# Designing a minibinder against an actinomycete SCP2 domain

The surface this binder covers is a mostly hydrophobic patch near the C-terminus of an SCP2 domain-containing protein from Actinomycetes. Short helical segments expose proline, methionine, phenylalanine and valine side chains, with a strand and a few polar residues along the border. All structures and effects on binding described here are computed predictions, not measurements, and may be mistaken.

Target sequence: MADTDPIAALGSADPKKLGRDEFVALLEQASELAASGAEVDLSSLEPQQFARLISRASDEQLKAVTARPELAERIFDELFRRMGEHYRPDRAKNTEAVVRWRINLNGSLKDGDSGDDSGVLRYECVLSEGTCTVHKSQEREPRVTVMIGPVEMLKLASNNASAPMLFMTGKLKVAGDVGFAAGLTKLFQIPQA

Starting binder: SDEEAERIMEMIERRAEENGISLDEALEQYAKEIGRGELKDQFDELWDQFVEDYLKKHDGADPEELKRLKKKLMKAFIKFYLEMEEEKASS

Computed backbone of the complex, before any changes:
């Protein structure tokens, strides 16, 4: 079968030239191919291509993608895996910490995890011995928990939003050490083009 | 609560004016008085990152705008800590 490579199409796409539904379809095609067991998955998208894609997408495009929970989970699984791979221990100064992330797909941050976990994606980043190991379990005592909406998280990870600004405007909430949280994006940023 | 954060922020601002000290010095004094001296360092890290991000988006900084943003960020920071203290008291 002639195999159109959705990941290559994704990496070369310009979201500014796509409608909302076209953007969602592109990401779903790439994601479904990966789920089907093909050798192409989101991990083959070069880091600069992924960051560029998110930085050029409109809020409406990002919102449409993250309104699909299974697609959102695949995207954030890949995002956090890449954050772990691009961890900058030279800027961590021998940091030993657990950072918990909660991505509220429904957008509400007010008491959003107080027992009702539907629509929340959860990740723990364990910073130890110069590495960052990412887990989806919630078993460790975190130094800081960051609670954020999915569009805001995509922008934060692509250096298109400011964590302190999101904090000031209530679009990012923290439990624990907010000073530590403020500097986290420098440790986990996806390399730019 | 918002009201309590506002009252504390107003007290810090008044202390700075009346004593002729910076807003930063007034925050530091407040933090030490409540036994949370680490709060000043945490706010400094938050503010430093805010300024770094702000300057990436703006050519030059308006000092008066940065002063206003610092007050807004400090109020948000105080509200955050009041919410944390309420959570501890209810656990």
């Amino acid at each position: 079968m002639a195999d159109t490579d959705p990941i290559a199409a994704l990496g070369s796409a310009d979201p500014k030239k796509l409608g909302r539904d076209e953007f969602v379809a592109l990401l779903e095609q790439a994601s479904e191919l990966a789920a089907s067991g093909a050798e192409v998955d989101l991990s083959s998208l070069e880091p600069q291509q992924f960051a560029r894609l998110i930085s050029r997408a409109s809020d409406e495009q990002l919102k449409a993608v993250t309104a699909r929970p299974e697609l959102a989970e695949r995207i954030f699984d890949e995002l956090f895996r890449r954050m772990g791979e691009h961890y900058r221990p030279d800027r961590a100064k021998n940091t030993e910490a657990v950072v918990r992330w909660r991505i509220n797909l429904n957008g509400s941050l007010k008491d959003g995890d107080s027992g009702d976990d539907s629509g929340v994606l959860r990740y723990e980043c364990v910073l130890s011995e110069g590495t960052c190991t990412v887990h989806k379990s919630q078993e460790r005592e975190p130094r800081v928990t960051v609670m954020i909406g999915p569009v805001e998280m995509l922008k934060l990870a692509s250096n298109n939003a400011s964590a302190p600004m999101l904090f000031m405007t209530g679009k990012l909430k923290v439990a624990g050490d907010v000073g530590f949280a403020a500097g986290l994006t420098k440790l986990f940023q996806i390399p730019q083009a | 609560s918002d009201e309590e954060a506002e009252r504390i922020m107003e007290m810090i601002e008044r202390r700075a004016e009346e004593n002729g000290i910076s807003l930063d010095e007034a925050l530091e004094q407040y933090a030490k008085e409540i036994g949370r001296g680490e709060l000043k360092d945490q706010f400094d890290e938050l503010w430093d990152q805010f300024v770094e991000d702000y300057l990436k988006k703006h050519d030059g900084a308006d000092p008066e705008e940065l002063k206003r943003l610092k007050k807004k960020l400090m109020k948000a920071f105080i509200k955050f800590y009041l919410e944390m203290e309420e959570e501890k008291a209810s656990s």

The 91-residue binder lays helices 3 and 4 across the target's Pro164, Met165, Phe167, Met168 and Val178. Ser162, Asp177 and Lys186 sit at the rim. Every residue numbered above 100 below belongs to the target, and all the others belong to the binder. Each variant is built on, and compared with, the best design so far, which I call the template.

## The rim around Lys186 and Asp177

The first variant combines p.Glu52Lys and p.Leu69Val. Glu52, on helix 3, forms a salt bridge with the target's Lys186, while Leu69, on helix 4, grazes Met168. Predicted binding is greatly reduced, and the template stays. No reliable bound arrangement emerges, so there are no new contacts to inspect. Putting a positive charge opposite Lys186 is the likely problem, although the shorter valine may contribute.

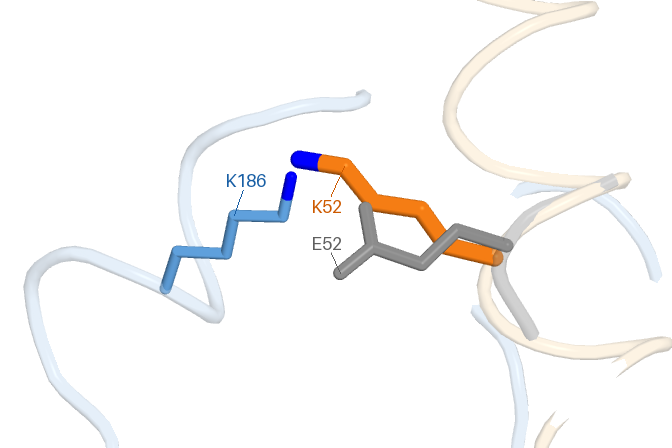
The p.Glu52Lys change beside Lys186, with the old side chain in gray, the new one in orange and the target in blue. In every panel, a dashed line is a polar contact in that particular model; the text counts only contacts that most of the models share.

Next come p.Gln42Asn and p.Phe80Pro. Gln42, on helix 3, lightly brushes Asp177, Val178 and Gly179. Phe80, on helix 4, rests against Phe167, Val174 and Val178. Predicted binding is essentially unchanged, and neither change is kept. Asn42 lies against Gly179, and Pro80 retains only the Val178 contact. Elsewhere, Glu45 pairs with Lys186, Leu69 settles onto Met168 and Phe77 reaches Phe167. These gains may offset the loss of the ring and the strain that proline usually brings to a helix.

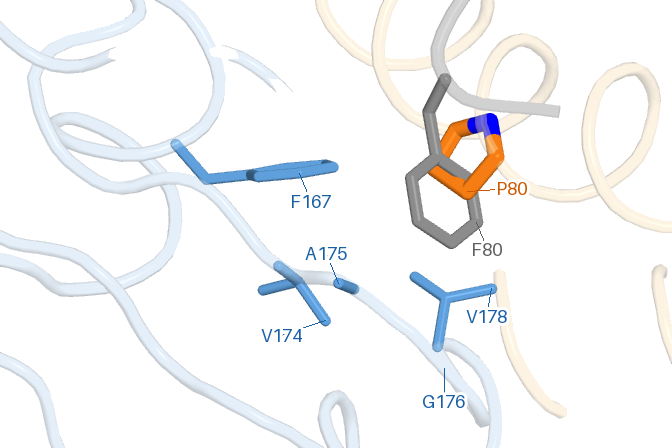
The p.Phe80Pro change with the target's Phe167, Val174, Ala175, Gly176 and Val178.

Another variant pairs p.Gln42His with p.Lys56Ser. Both original residues are peripheral on helix 3: Gln42 skims the stretch from Asp177 to Gly179, and Lys56 just reaches Asn159. This is expected to be a much weaker binder and is dropped. It cannot be placed on the target with confidence, and the faint original contacts do not explain so large a loss.

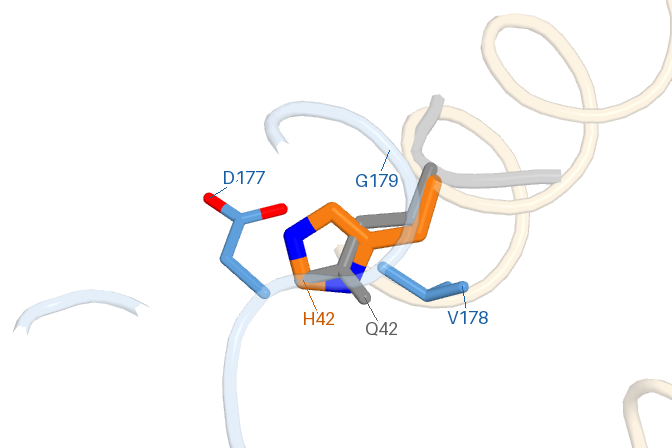
The p.Gln42His change near the target's Asp177, Val178 and Gly179.

Now consider two charge reversals, p.Glu45Lys and p.Lys67Glu. Glu45, on helix 3, lies against Gly179 and close to the similarly negative Asp177. Lys67, on helix 4, has no lasting contact with the target. Predicted affinity increases, and this variant becomes the template, carrying both changes forward. Lys45 still contacts Gly179, and Glu67 stays out of the interface. No new salt bridge appears, so relief of the repulsion with Asp177 is the most plausible reason, though neither change is tested alone.

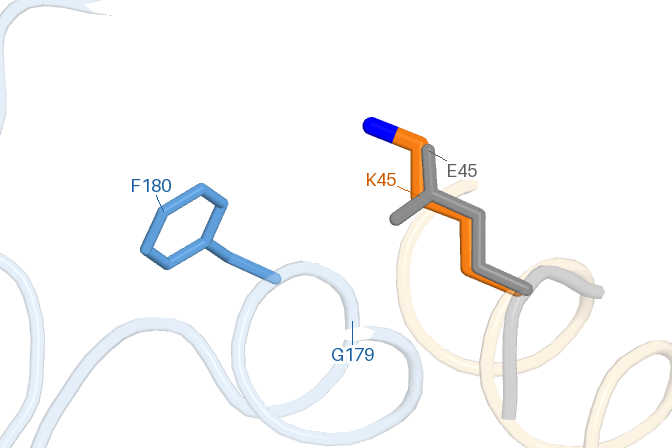
The p.Glu45Lys change beside the target's Gly179 and Phe180.

## Helix 3 across Pro164

With p.Phe50Met and p.Asp53Leu, the changes fall on the middle of the patch and its edge. Phe50 covers Pro164, Met165 and Met168, while Asp53 touches Ser162 and hydrogen-bonds to it. The pair is predicted to destabilize the complex severely, so it is set aside. No dependable model of the complex results. Methionine lacks the broad, rigid face of phenylalanine, and leucine's side chain cannot accept a hydrogen bond, so either could be responsible.

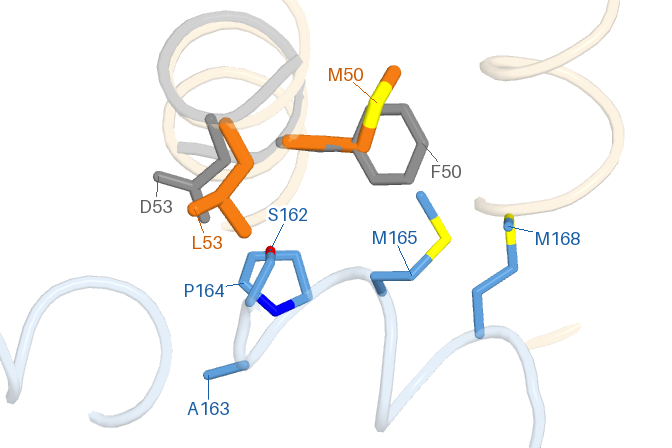
The p.Phe50Met and p.Asp53Leu changes facing the target's Ser162 through Met165, and Met168.

The single change p.Gln49Ile replaces a helix 3 residue that lies against Pro164, Ala182 and Lys186. Predicted affinity decreases, and Gln49 stays. Isoleucine touches the same target residues, but nearby Leu46 loses contact with Ala182. Its branch close to the backbone may disturb that neighboring fit, and it has no polar tip to offer Lys186. A more hydrophobic side chain does not automatically improve a partly hydrophobic site.

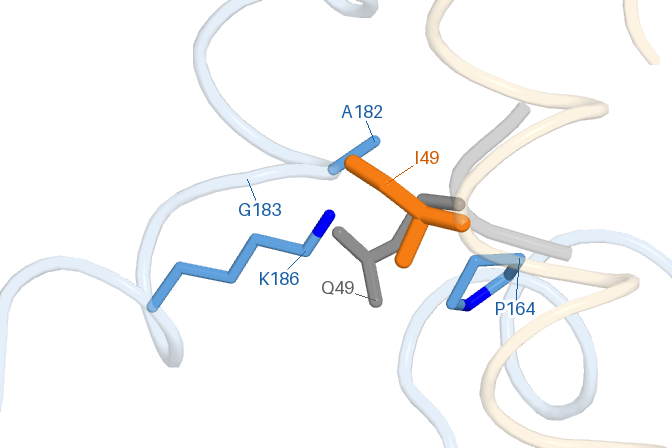
The p.Gln49Ile change among the target's Pro164, Ala182, Gly183 and Lys186.

## Where helices 3 and 4 meet Phe167 and Met168

One variant changes both helices, with p.Gln42Tyr and p.Lys72Arg. Gln42 has only its glancing contact with Asp177 through Gly179, and Lys72 lies along Met168. Predicted binding is sharply reduced, leaving the template in place. The binder shifts: Tyr42 lands on Thr169, and Arg72 makes no persistent target contact. Lys45 also leaves Gly179, and both Leu46 and Gln49 leave Ala182. The bulky tyrosine may favor a different placement at the expense of helix 3 packing, but the arginine's role cannot be separated.

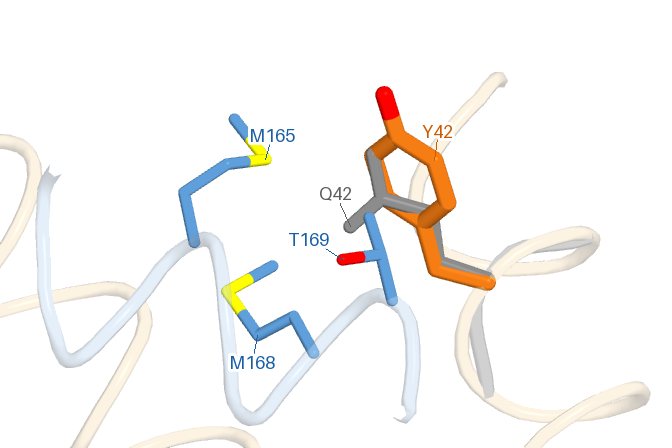
The p.Gln42Tyr change with the target's Met165, Met168 and Thr169.

On helix 4, p.Ala76Gln and p.Phe77Gly alter adjacent residues that contact Phe167 and Val178, respectively. The result is expected to be a far weaker binder and is not retained. Gln76 reaches both Phe167 and Met168, whereas Gly77 hardly meets Phe167 and no longer covers Val178. Glycine removes a large hydrophobic side chain and tends to loosen helices, which probably outweighs any benefit from the glutamine's reach.

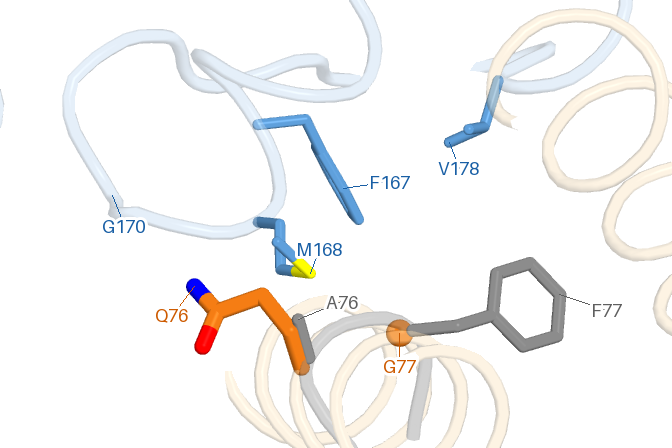
The p.Ala76Gln and p.Phe77Gly changes near the target's Phe167, Met168, Gly170 and Val178.

The changes p.Phe50Tyr and p.Phe77Tyr each add a hydroxyl to a ring. Phe50 sits on Pro164, Met165 and Met168, and Phe77 sits on Val178. Predicted affinity decreases steeply, so both phenylalanines remain. The variant has no convincing position on the target. A hydroxyl needs room and a hydrogen-bonding partner, and at least one of these greasy sites may provide neither.

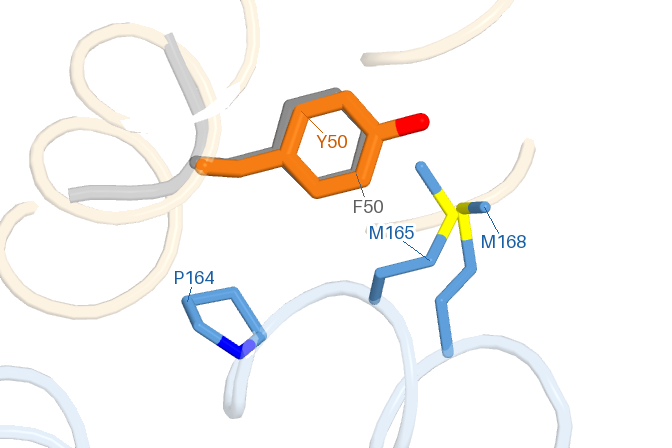
The p.Phe50Tyr change against the target's Pro164, Met165 and Met168.

## Along helix 3 and across to its neighbor

Near the start of helix 3, p.Gly37Pro replaces a residue with no steady contact to the target. Predicted binding is about the same, and the change is not adopted. Pro37 also stays clear of the target. Proline is often tolerated in the opening turn of a helix, which may explain the lack of effect.

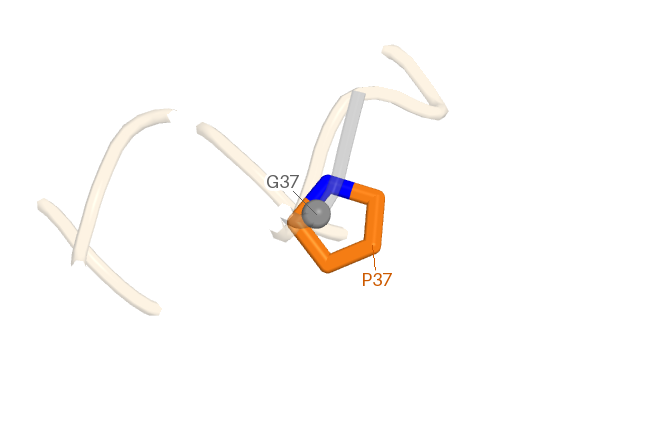
The p.Gly37Pro change, with no target residue near enough to show.

Farther along, p.Glu52Ser alters only the salt-bridge partner of Lys186. This is predicted to destabilize the complex substantially, and Glu52 is kept. Ser52 has no stable target contact, and the binder adopts a different placement. Since position 52 fares badly here without any accompanying change, and also in the earlier lysine variant, its long acidic side chain probably helps hold helix 3 in register.

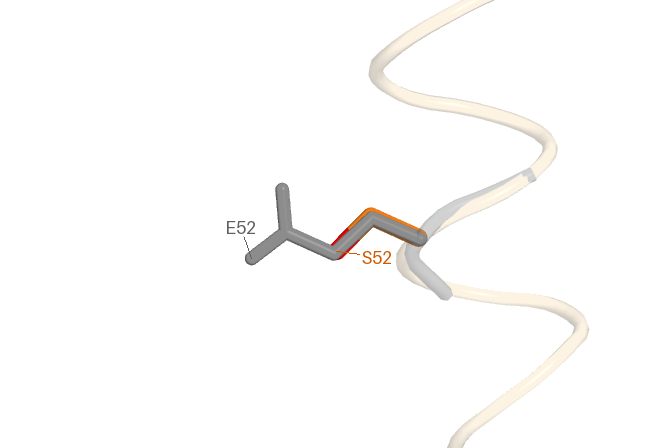
The p.Glu52Ser change, with no target residue within drawing range.

The pair p.Gln49Leu and p.Asp53Val makes the same face of helix 3 more hydrophobic. In the template, Gln49 contacts Pro164, Ala182 and Lys186, and Asp53 hydrogen-bonds to Ser162. Predicted binding is heavily reduced, and the variant is discarded. Its position on the target is too uncertain to read contacts from. Together with the isoleucine result, this suggests that the rim needs polar groups.

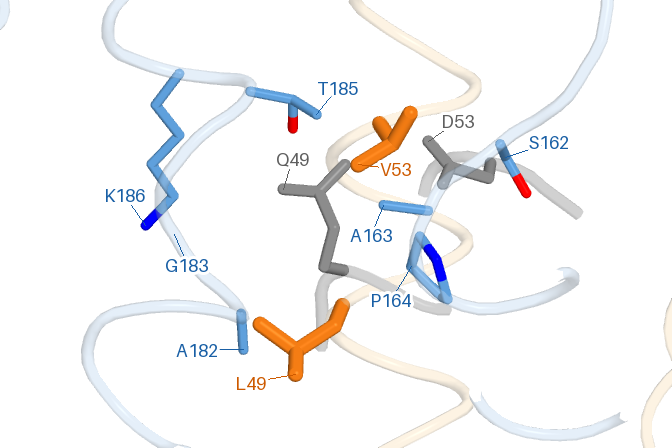
The p.Gln49Leu and p.Asp53Val changes near the target's Ser162, Pro164, Ala182 and Lys186.

Next, p.Leu46Ala accompanies p.Asp53Asn. Leu46 nestles among Pro164, Phe167 and Ala182, while Asp53 again supplies the bond to Ser162. A much weaker binder is expected, so the template holds. No trustworthy complex is obtained. Alanine would leave a gap in the hydrophobic center, and asparagine can still hydrogen-bond but lacks the charge. Every variant that replaces Asp53 does poorly, yet each includes a second change, so its own importance remains uncertain.

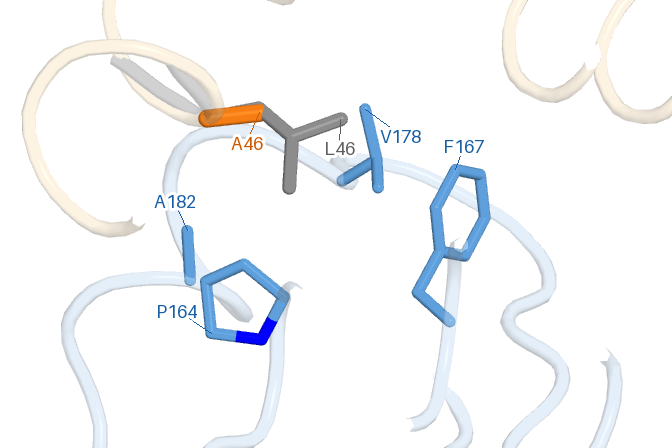
The p.Leu46Ala change among the target's Pro164, Phe167, Val178 and Ala182.

## The surface from Phe167 to the Val174 strand

The changes p.Gln42Leu and p.Ala76Ile introduce hydrophobic side chains on both helices. Gln42 grazes Asp177 through Gly179, and Ala76 sits against Phe167. Predicted affinity decreases drastically, and neither is carried forward. The binder again lacks a well-defined placement. Branched isoleucine may crowd Phe167, or leucine may be a poor match for the polar edge at Asp177.

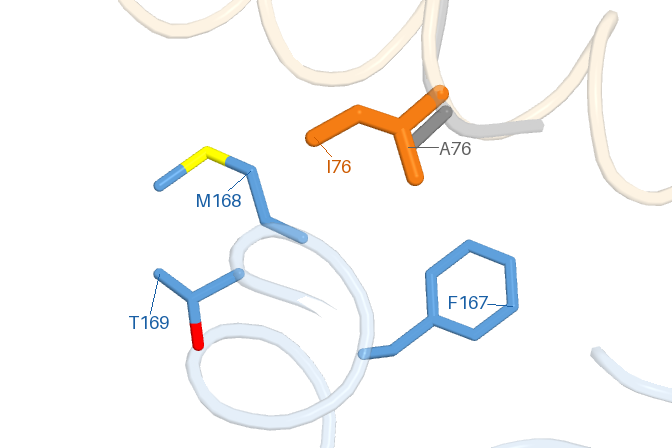
The p.Ala76Ile change beside the target's Phe167, Met168 and Thr169.

On its own, p.Phe80Asn replaces the helix 4 ring that contacts Phe167, Val174 and Val178. It is predicted to stabilize the complex, and this variant becomes the template. Asn80 still touches Phe167 and now hydrogen-bonds to the backbone of Val174. Gln42 gains a hydrogen bond to the backbone of Val178, Leu69 rests on Met168, and Phe77 reaches Phe167. The Leu69 and Phe77 contacts also appear in the Pro80 variant, suggesting that a smaller residue here lets helix 4 settle. Asparagine additionally satisfies a backbone group on the target's strand.

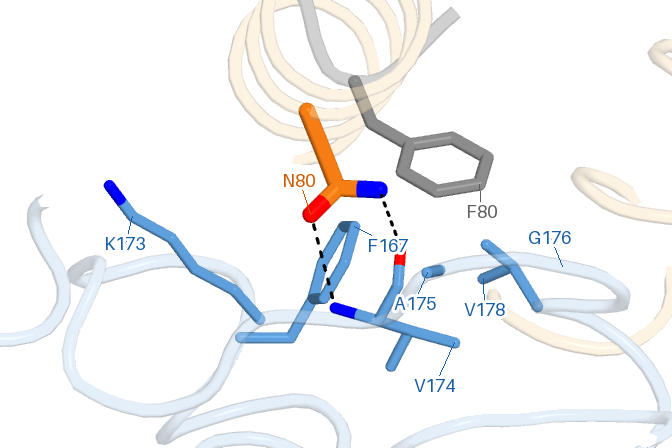
The p.Phe80Asn change with the target's Phe167, Lys173 through Gly176, and Val178.

## What this surface asks of a binder

The best design carries p.Glu45Lys, p.Lys67Glu and p.Phe80Asn. Its modelled interface is confident, and it is expected to be a much stronger binder than the starting design.

Final binder: SDEEAERIMEMIERRAEENGISLDEALEQYAKEIGRGELKDQFDKLWDQFVEDYLKKHDGADPEELERLKKKLMKAFIKNYLEMEEEKASS

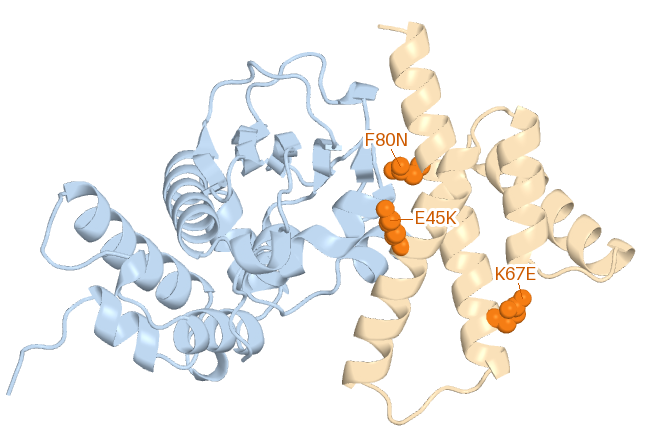
The whole final complex, with the target in pale blue, the binder in pale orange and the changed side chains as orange spheres.

The predictions favor a hydrophobic center, with Leu46 and Phe50 over the target's Pro164 region and Phe77 against Phe167 and Val178. Leu69, Lys72, Leu73 and a small Ala76 complete the cover over Met168 and Phe167. Evidence for these positions comes from contacts and paired changes, so their individual contributions are unresolved.

Around that center, the predictions favor specific polar partners. The clearest cases are acidic Glu52 opposite Lys186, glutamine at 49, and a compact asparagine at 80 reaching the Val174 backbone. With less certainty, they favor Asp53 at Ser162, a modest amide at 42, and lysine rather than glutamate at 45 near Asp177. In the final model, Glu83 also pairs with the target's Lys173, and Met84 contacts Met147, Val174 and Ala175, though neither position is tested.

The predictions argue against losing the charge pair with Lys186, shrinking the central hydrophobic residues, adding hydroxyls to both central rings, and making the polar rim greasy.